# Substitutions in a nanobody directed at UPF0297 protein SAOUHSC_01721

The target is the bacterial UPF0297 protein SAOUHSC_01721.

Target sequence: MENFDKTMKFDYEELPTQDVRDVLNNVYRTLDERGYNAVNQIVGYLLSGDPAYIPRQNEARNQIRHIDRDVIMEELVSYYLKEQNK

Starting nanobody, numbered sequentially along the chain: EVQLVESGGGVVQPGGSLRLSCAASGFTISDNIMHWYRQAAGIERELIASILHGGDTLYADSVKGRFTISRDNSENTMYLQMNSLRAEDTGLYYCVKESPDDPDHSDNEEDDHWGQGTLVTVSS

A model of the two together, with the target as the first chain:
């Protein structure tokens, strides 16, 4: 198996991370299409817990509300720190 | 019965101001997510402002800084203060009550309640 370490970890850590990234990209696109500042709205949701910050179109609100906000925040912090410490 | 009646539209010069009102009946405004939409001729409806259950307000970038959504819970009325109006703000403005969440997680925007609209025309 050529990339065995990556394959071995795919079972658990990659699936939640990919789901969060896919959801955030869909939310960003949906907000951008509607002319909203996507970062402000996502931050508003994360701080308040009110899913109304996120539009219902493209399943964006339903997708993001089914991921615990602390999981989303952990992914964002982890991604930022990995990029900063490469 | 849910009813939404918009008023306050009219003709105004560029740079002018208007205040729109939405009188609601059959439900309590502060218990609901409320929106202002607008529609120019031949264009899809545009969500421009929202006020959430707790009173937080959201704006599209196209109106942010110029428009202010508010509500008066004692009058069960929502407002849109529109300042620094531009020609591109011309359109029919709708007050909208968002449907309650669907327990099966389906998007339910087609169940929203819409007013008849009030016309805003910005021209010299």
């Amino acid at each position: 198996m050529e990339n065995f370490d990556k394959t071995m970890k795919f079972d658990y850590e990659e699936l939640p991370t990919q789901d969060v990234r896919d959801v955030l990209n869909n939310v960003y696109r949906t907000l951008d299409e509607r002319g909203y500042n996507a970062v402000n709205q996502i931050v508003g949701y994360l701080l308040s817990g009110d899913p109304a910050y996120i539009p219902r179109q493209n399943e964006a609100r339903n997708q993001i509300r089914h991921i615990d906000r602390d999981v989303i925040m952990e992914e964002l912090v982890s991604y930022y720190l990995k990029e900063q410490n490469k | 019965e849910v009813q939404l009646v918009e008023s306050g539209g009219g003709v105004v010069q560029p740079g002018g101001s208007l205040r729109l009102s939405c009188a609601a009946s059959g439900f309590t405004i502060s218990d609901n997510i409320m929106h202002w939409y607008r529609q120019a001729a031949g264009i899809e409806r545009e969500l421009i402002a929202s006020i959430l259950h707790g009173g937080d307000t959201l704006y599209a970038d196209s109106v942010k800084g110029r428009f202010t959504i508010s509500r008066d819970n004692s009058e069960n009325t929502m407002y849109l203060q529109m300042n620094s109006l531009r020609a591109e703000d011309t359109g029919l403005y709708y007050c909208v009550k968002e449907s309650p969440d669907d327990p099966d997680h389906s998007d339910n925007e087609e169940d929203d309640h819409w007013g008849q609209g009030t016309l805003v025309t910005v021209s010299s």

All structures and binding effects described here are predicted by computation, and none is measured.

## CDR2 and target Y53

Bearing the D56R substitution, the binder is predicted to bind less strongly than the starting design, which is the initial baseline. Binder D56 lies against target Y53 and hydrogen-bonds to it, whereas the arginine variant cannot be placed reliably on the target. A long, positive side chain probably cannot reproduce the geometry of the short carboxylate.

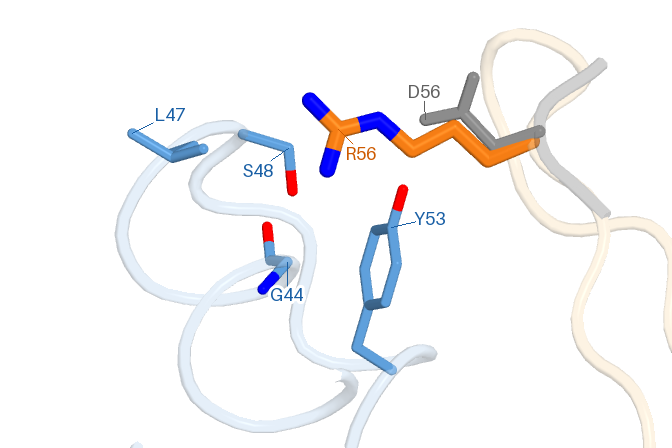
D56R is overlaid on the baseline pose near target G44, L47, S48 and Y53, with the old side chain gray, the new one orange and target residues blue. Each close-up shows one of several predicted models, with close polar atoms joined by dashes; the description keeps to bonds found in a majority of the models.

Carrying D56I, the modelled complex appears less stable than the baseline. Isoleucine has no side-chain group that can hydrogen-bond to target Y53, and the binding geometry is again uncertain. Both substitutions suggest that this position prefers a compact hydrogen-bond acceptor, and binder D56 stays.

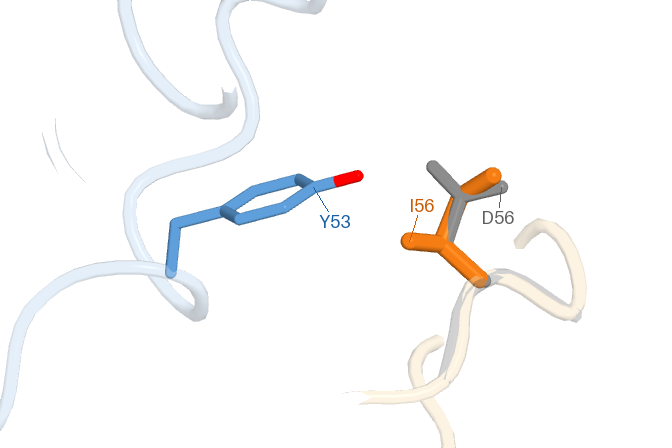
D56I is overlaid on the baseline pose beside target Y53.

Computed against the baseline, L52V is negative for binding. Binder L52 rests on target A52 and Y53, while the valine variant has no well-defined placement. Valine is shorter and branches nearer the backbone, so it may fail to reach this patch.

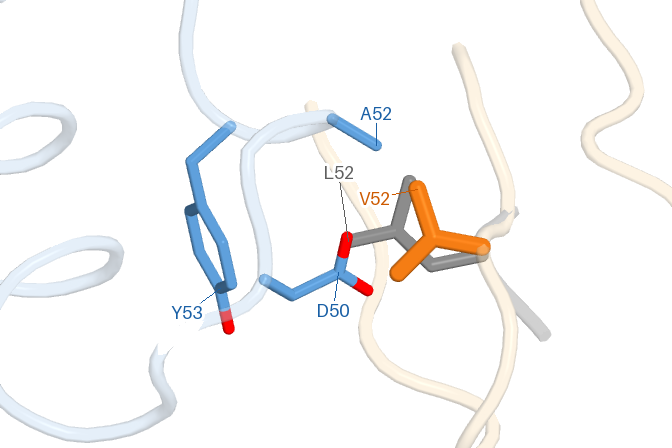
L52V is superimposed on the baseline pose with target D50, A52 and Y53.

## CDR3 and target R65

With D101L, the binder is predicted to underperform the baseline. Binder D101 forms a salt bridge with target R65, which an uncharged leucine cannot maintain. The variant yields no dependable model of the complex, but the missing charge pair is a plausible cause.

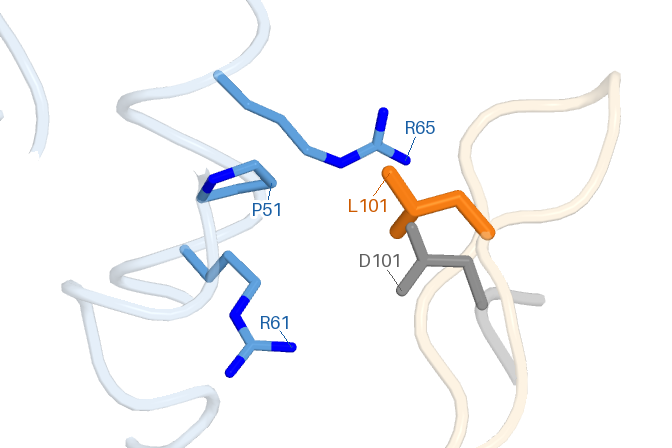
D101L is shown with target P51, R61 and R65.

## CDR1 and neighbouring CDR2

The predicted effect of H53T is to improve binding, and this variant becomes the baseline. Binder H53 in CDR2 only grazes target D50, and the smaller threonine makes no persistent target contact. Elsewhere, binder framework residue D61 loses its packing against target G35. These contacts do not explain the gain.

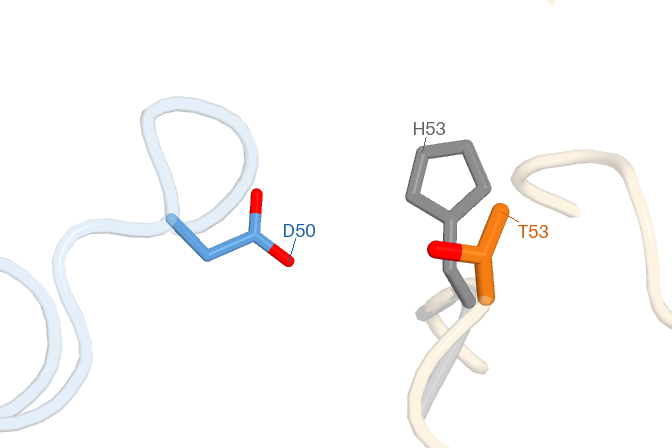
H53T is shown beside target D50.

Bearing H35N in CDR1, the binder is expected to bind far less strongly than the baseline. Binder H35 has no stable contact with the target, yet the asparagine variant cannot be positioned with confidence. The histidine may support the surrounding binder loops, a role that target contacts would not reveal.

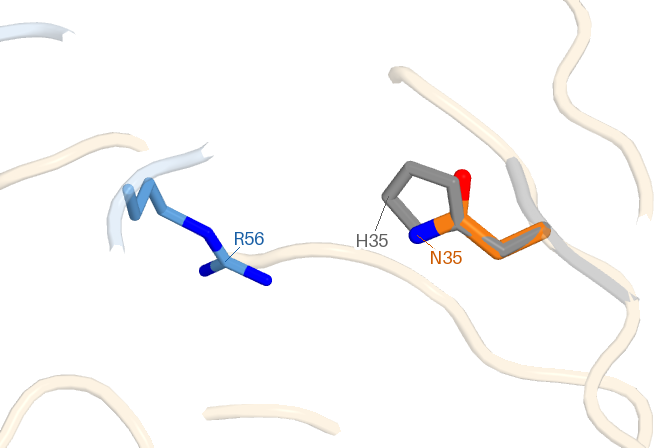
H35N is overlaid on the baseline pose near target R56.

Carrying I33V, also in CDR1, the modelled complex appears far more stable than the baseline. Both isoleucine and valine sit against target A52, and the new contacts arise in the framework. Binder L47 gains a backbone hydrogen bond to target Y36, and binder D61 packs against target G35 and Y36. Trimming one carbon may let the whole nanobody settle more closely. The baseline now contains H53T and I33V.

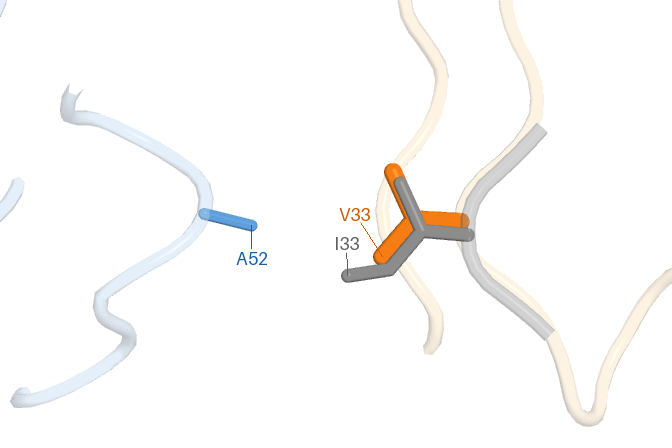
I33V is shown beside target A52.

Computed against this baseline, V33L is strongly negative for binding. Leucine still meets target A52, but binder D56 no longer packs against target Y53. Leucine and isoleucine are both larger than valine, which suggests that extra bulk here disturbs the fit of other residues.

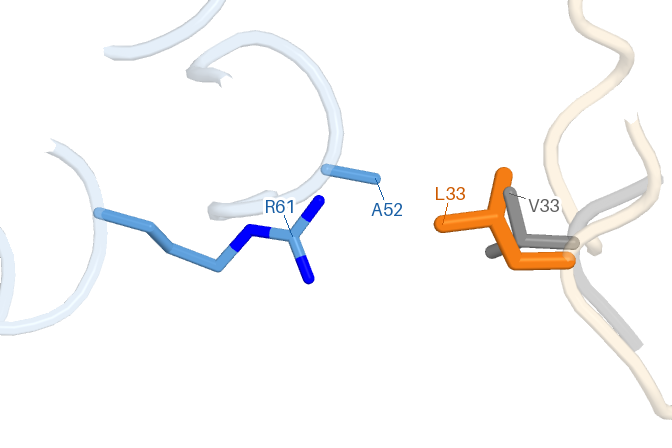
V33L is shown with target A52 and R61.

## CDR3 near target N62

With S106Y, the binder is predicted to underperform the baseline. Binder S106 lightly contacts target N62, whereas tyrosine finds no lasting partner, and binder L52 loses its packing against target D50. The large ring may shift the loop without contributing any contact in return.

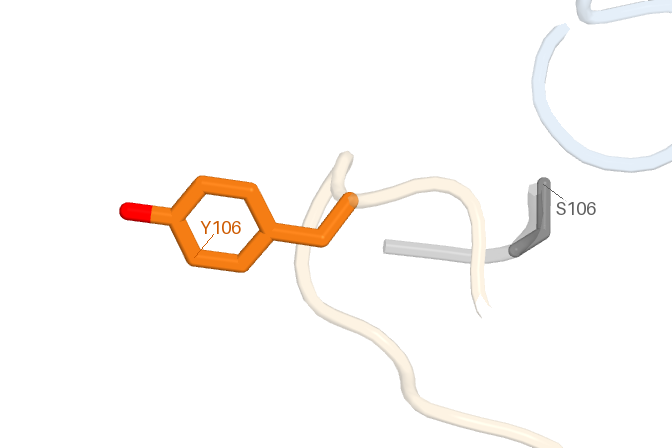
S106Y is shown with the earlier binder overlaid on the new pose and no target residue near enough to draw.

The expected effect of S106D is to reduce binding relative to the baseline. Aspartate packs against target N62 more fully than serine does, but it brings a negative charge close to target E59. Binder E109 also stops packing against target R56. Repulsion may outweigh the closer fit, and the small, neutral serine is retained.

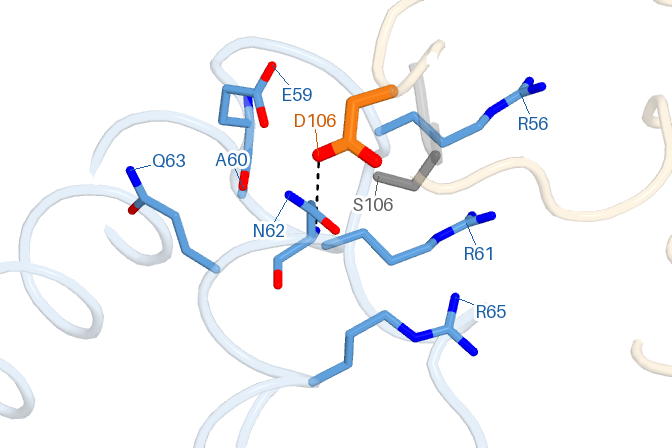
S106D is shown among target R56, E59, A60, R61, N62, Q63 and R65.

## CDR2 near target Y36 and Y53

Bearing L58M, the binder is predicted to bind far less strongly than the baseline. Binder L58 lies against target Y53, and the methionine variant has no trustworthy binding geometry. Both side chains are hydrophobic, so the branched shape of leucine may suit the aromatic ring better than a flexible, unbranched chain.

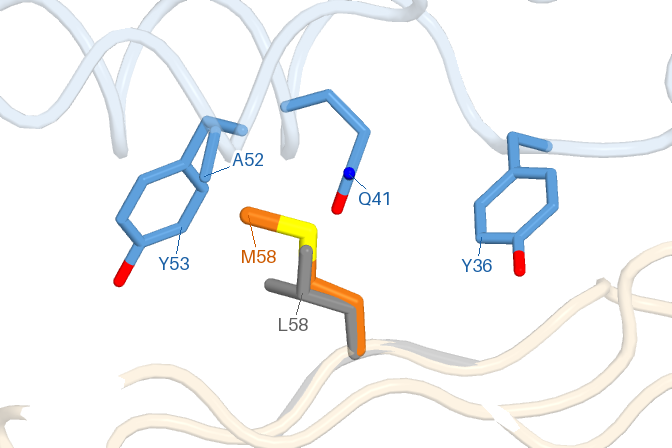
L58M is overlaid on the baseline pose with target Y36, Q41, A52 and Y53.

Carrying Y59I, the modelled complex appears much less stable than the baseline. Either side chain only brushes target Y36. However, binder L47 loses its backbone hydrogen bond to that residue, and binder L52 no longer packs against target D50. The binder's tyrosine probably acts indirectly, by supporting CDR2 and the adjacent framework.

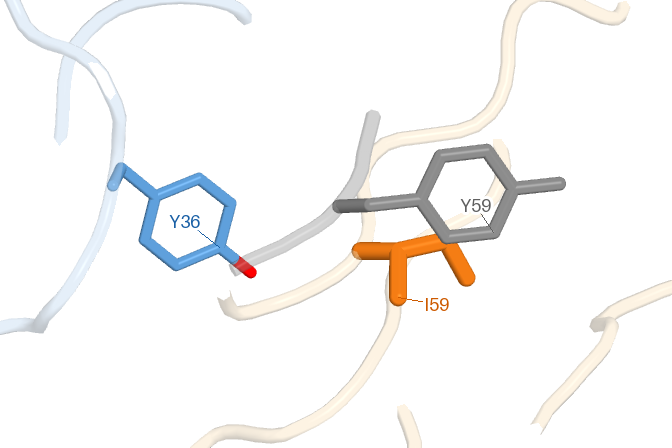
Y59I is shown beside target Y36.

## CDR3 near target R56

Computed against the baseline, D107G is positive for binding. Binder D107 makes only marginal contact with target R56, Q57 and E59, and glycine just grazes target R56. The gains occur elsewhere in the loop: binder D101 adds a salt bridge to target R61, and binder D102 and P103 form backbone hydrogen bonds to target R65. Glycine may allow a more suitable loop conformation, and removing an acid near target E59 may also help. D107G joins H53T and I33V in the baseline.

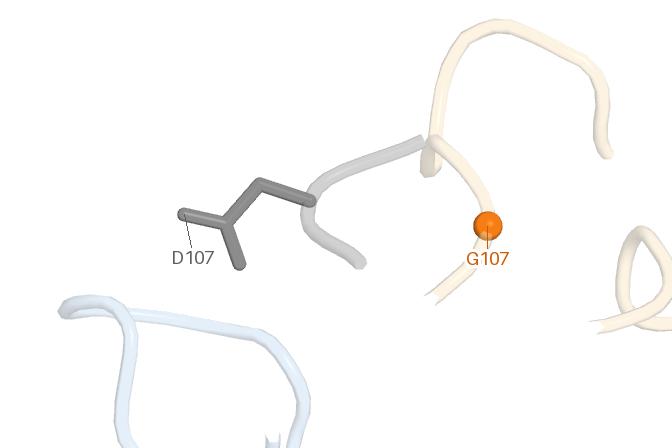
D107G is shown with the earlier binder superimposed on the new pose and no target residue within drawing distance.

## The patch around target A52 and Y53

With V33A, the binder is predicted to fall far below the baseline. Alanine does not sustain valine's contact with target A52. Binder L58 gains packing against target Q41, but the backbone hydrogen bond between binder L47 and target Y36 disappears. Together with the isoleucine and leucine variants, this step suggests a narrow size preference centred on valine.

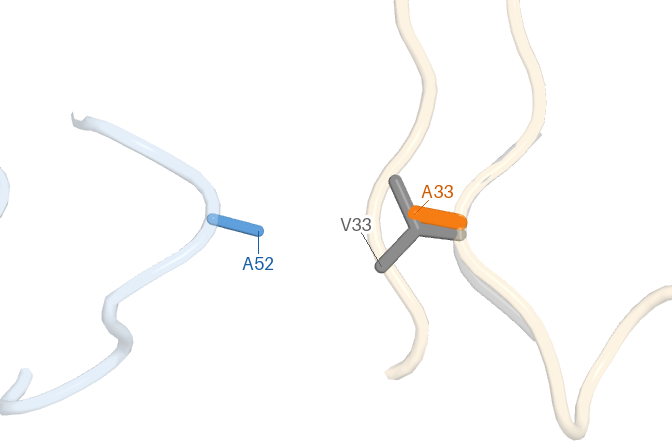
V33A is shown beside target A52.

The computed effect of L58N is to reduce binding sharply relative to the baseline. Asparagine gives up leucine's contact with target Y53 and lies against target Y36 and Q41 instead. Binder L47 loses its backbone hydrogen bond to target Y36, and binder E109 loses its packing against target Q57. Since methionine also fares poorly, the position seems to need both the shape and the hydrophobicity of leucine.

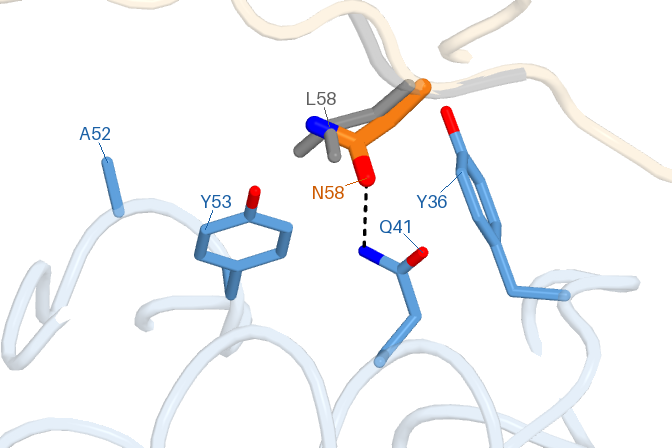
L58N is shown with target Y36, Q41, A52 and Y53.

## The CDR3 backbone at target R65

Bearing P103D, the binder is predicted to bind about as strongly as the baseline. The backbone hydrogen bond between binder P103 and target R65 gives way to a glancing contact. General attraction between aspartate and arginine might offset that loss, although no salt bridge appears. The baseline keeps proline.

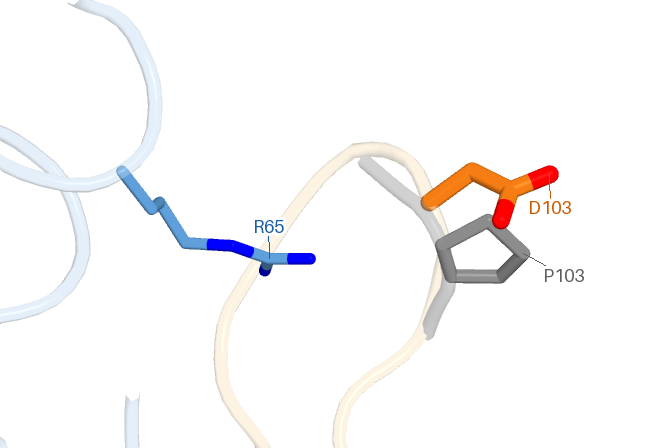
P103D is shown beside target R65.

## The whole interface

The best design overall carries I33V, H53T and D107G. It is predicted to bind far better than the starting design, and its interface is modelled with confidence.

Final sequence: EVQLVESGGGVVQPGGSLRLSCAASGFTISDNVMHWYRQAAGIERELIASILTGGDTLYADSVKGRFTISRDNSENTMYLQMNSLRAEDTGLYYCVKESPDDPDHSGNEEDDHWGQGTLVTVSS

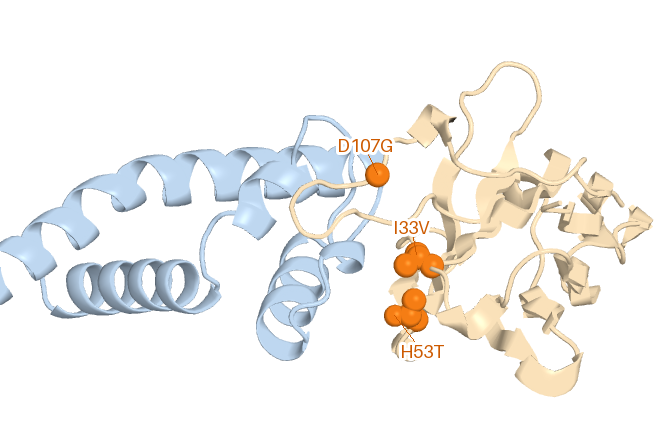
The final complex is shown with the target pale blue, the binder pale orange and the side chains that differ from the start as orange spheres.

Around target A52 and Y53, the predictions favor closely fitted hydrophobic side chains on the binder: valine at position 33 and leucine at 52 and 58. Binder D56 adds a hydrogen bond to target Y53. The binder framework also takes part, with L47, A60 and D61 engaging the loop at target G35 and Y36.

Facing target R56, R61 and R65, the predictions favor an acidic CDR3, with salt bridges from binder E98, D101 and D112, although only D101 among these is tested by substitution. Binder E109 hydrogen-bonds to target Q57, and binder residues 102 to 104 make backbone hydrogen bonds with target R65 or H66. Glycine is preferred at binder position 107 and serine at 106, which in the final model hydrogen-bonds to target N62 and R65. Binder position 103 tolerates aspartate.

The predictions argue against resizing or reshaping the binder's fitted hydrophobic residues, removing its acids at 56 and 101, or placing a bulky or acidic side chain at 106. They also favor keeping binder H35, T53 and Y59, which affect modelled binding despite making little or no direct contact with the target.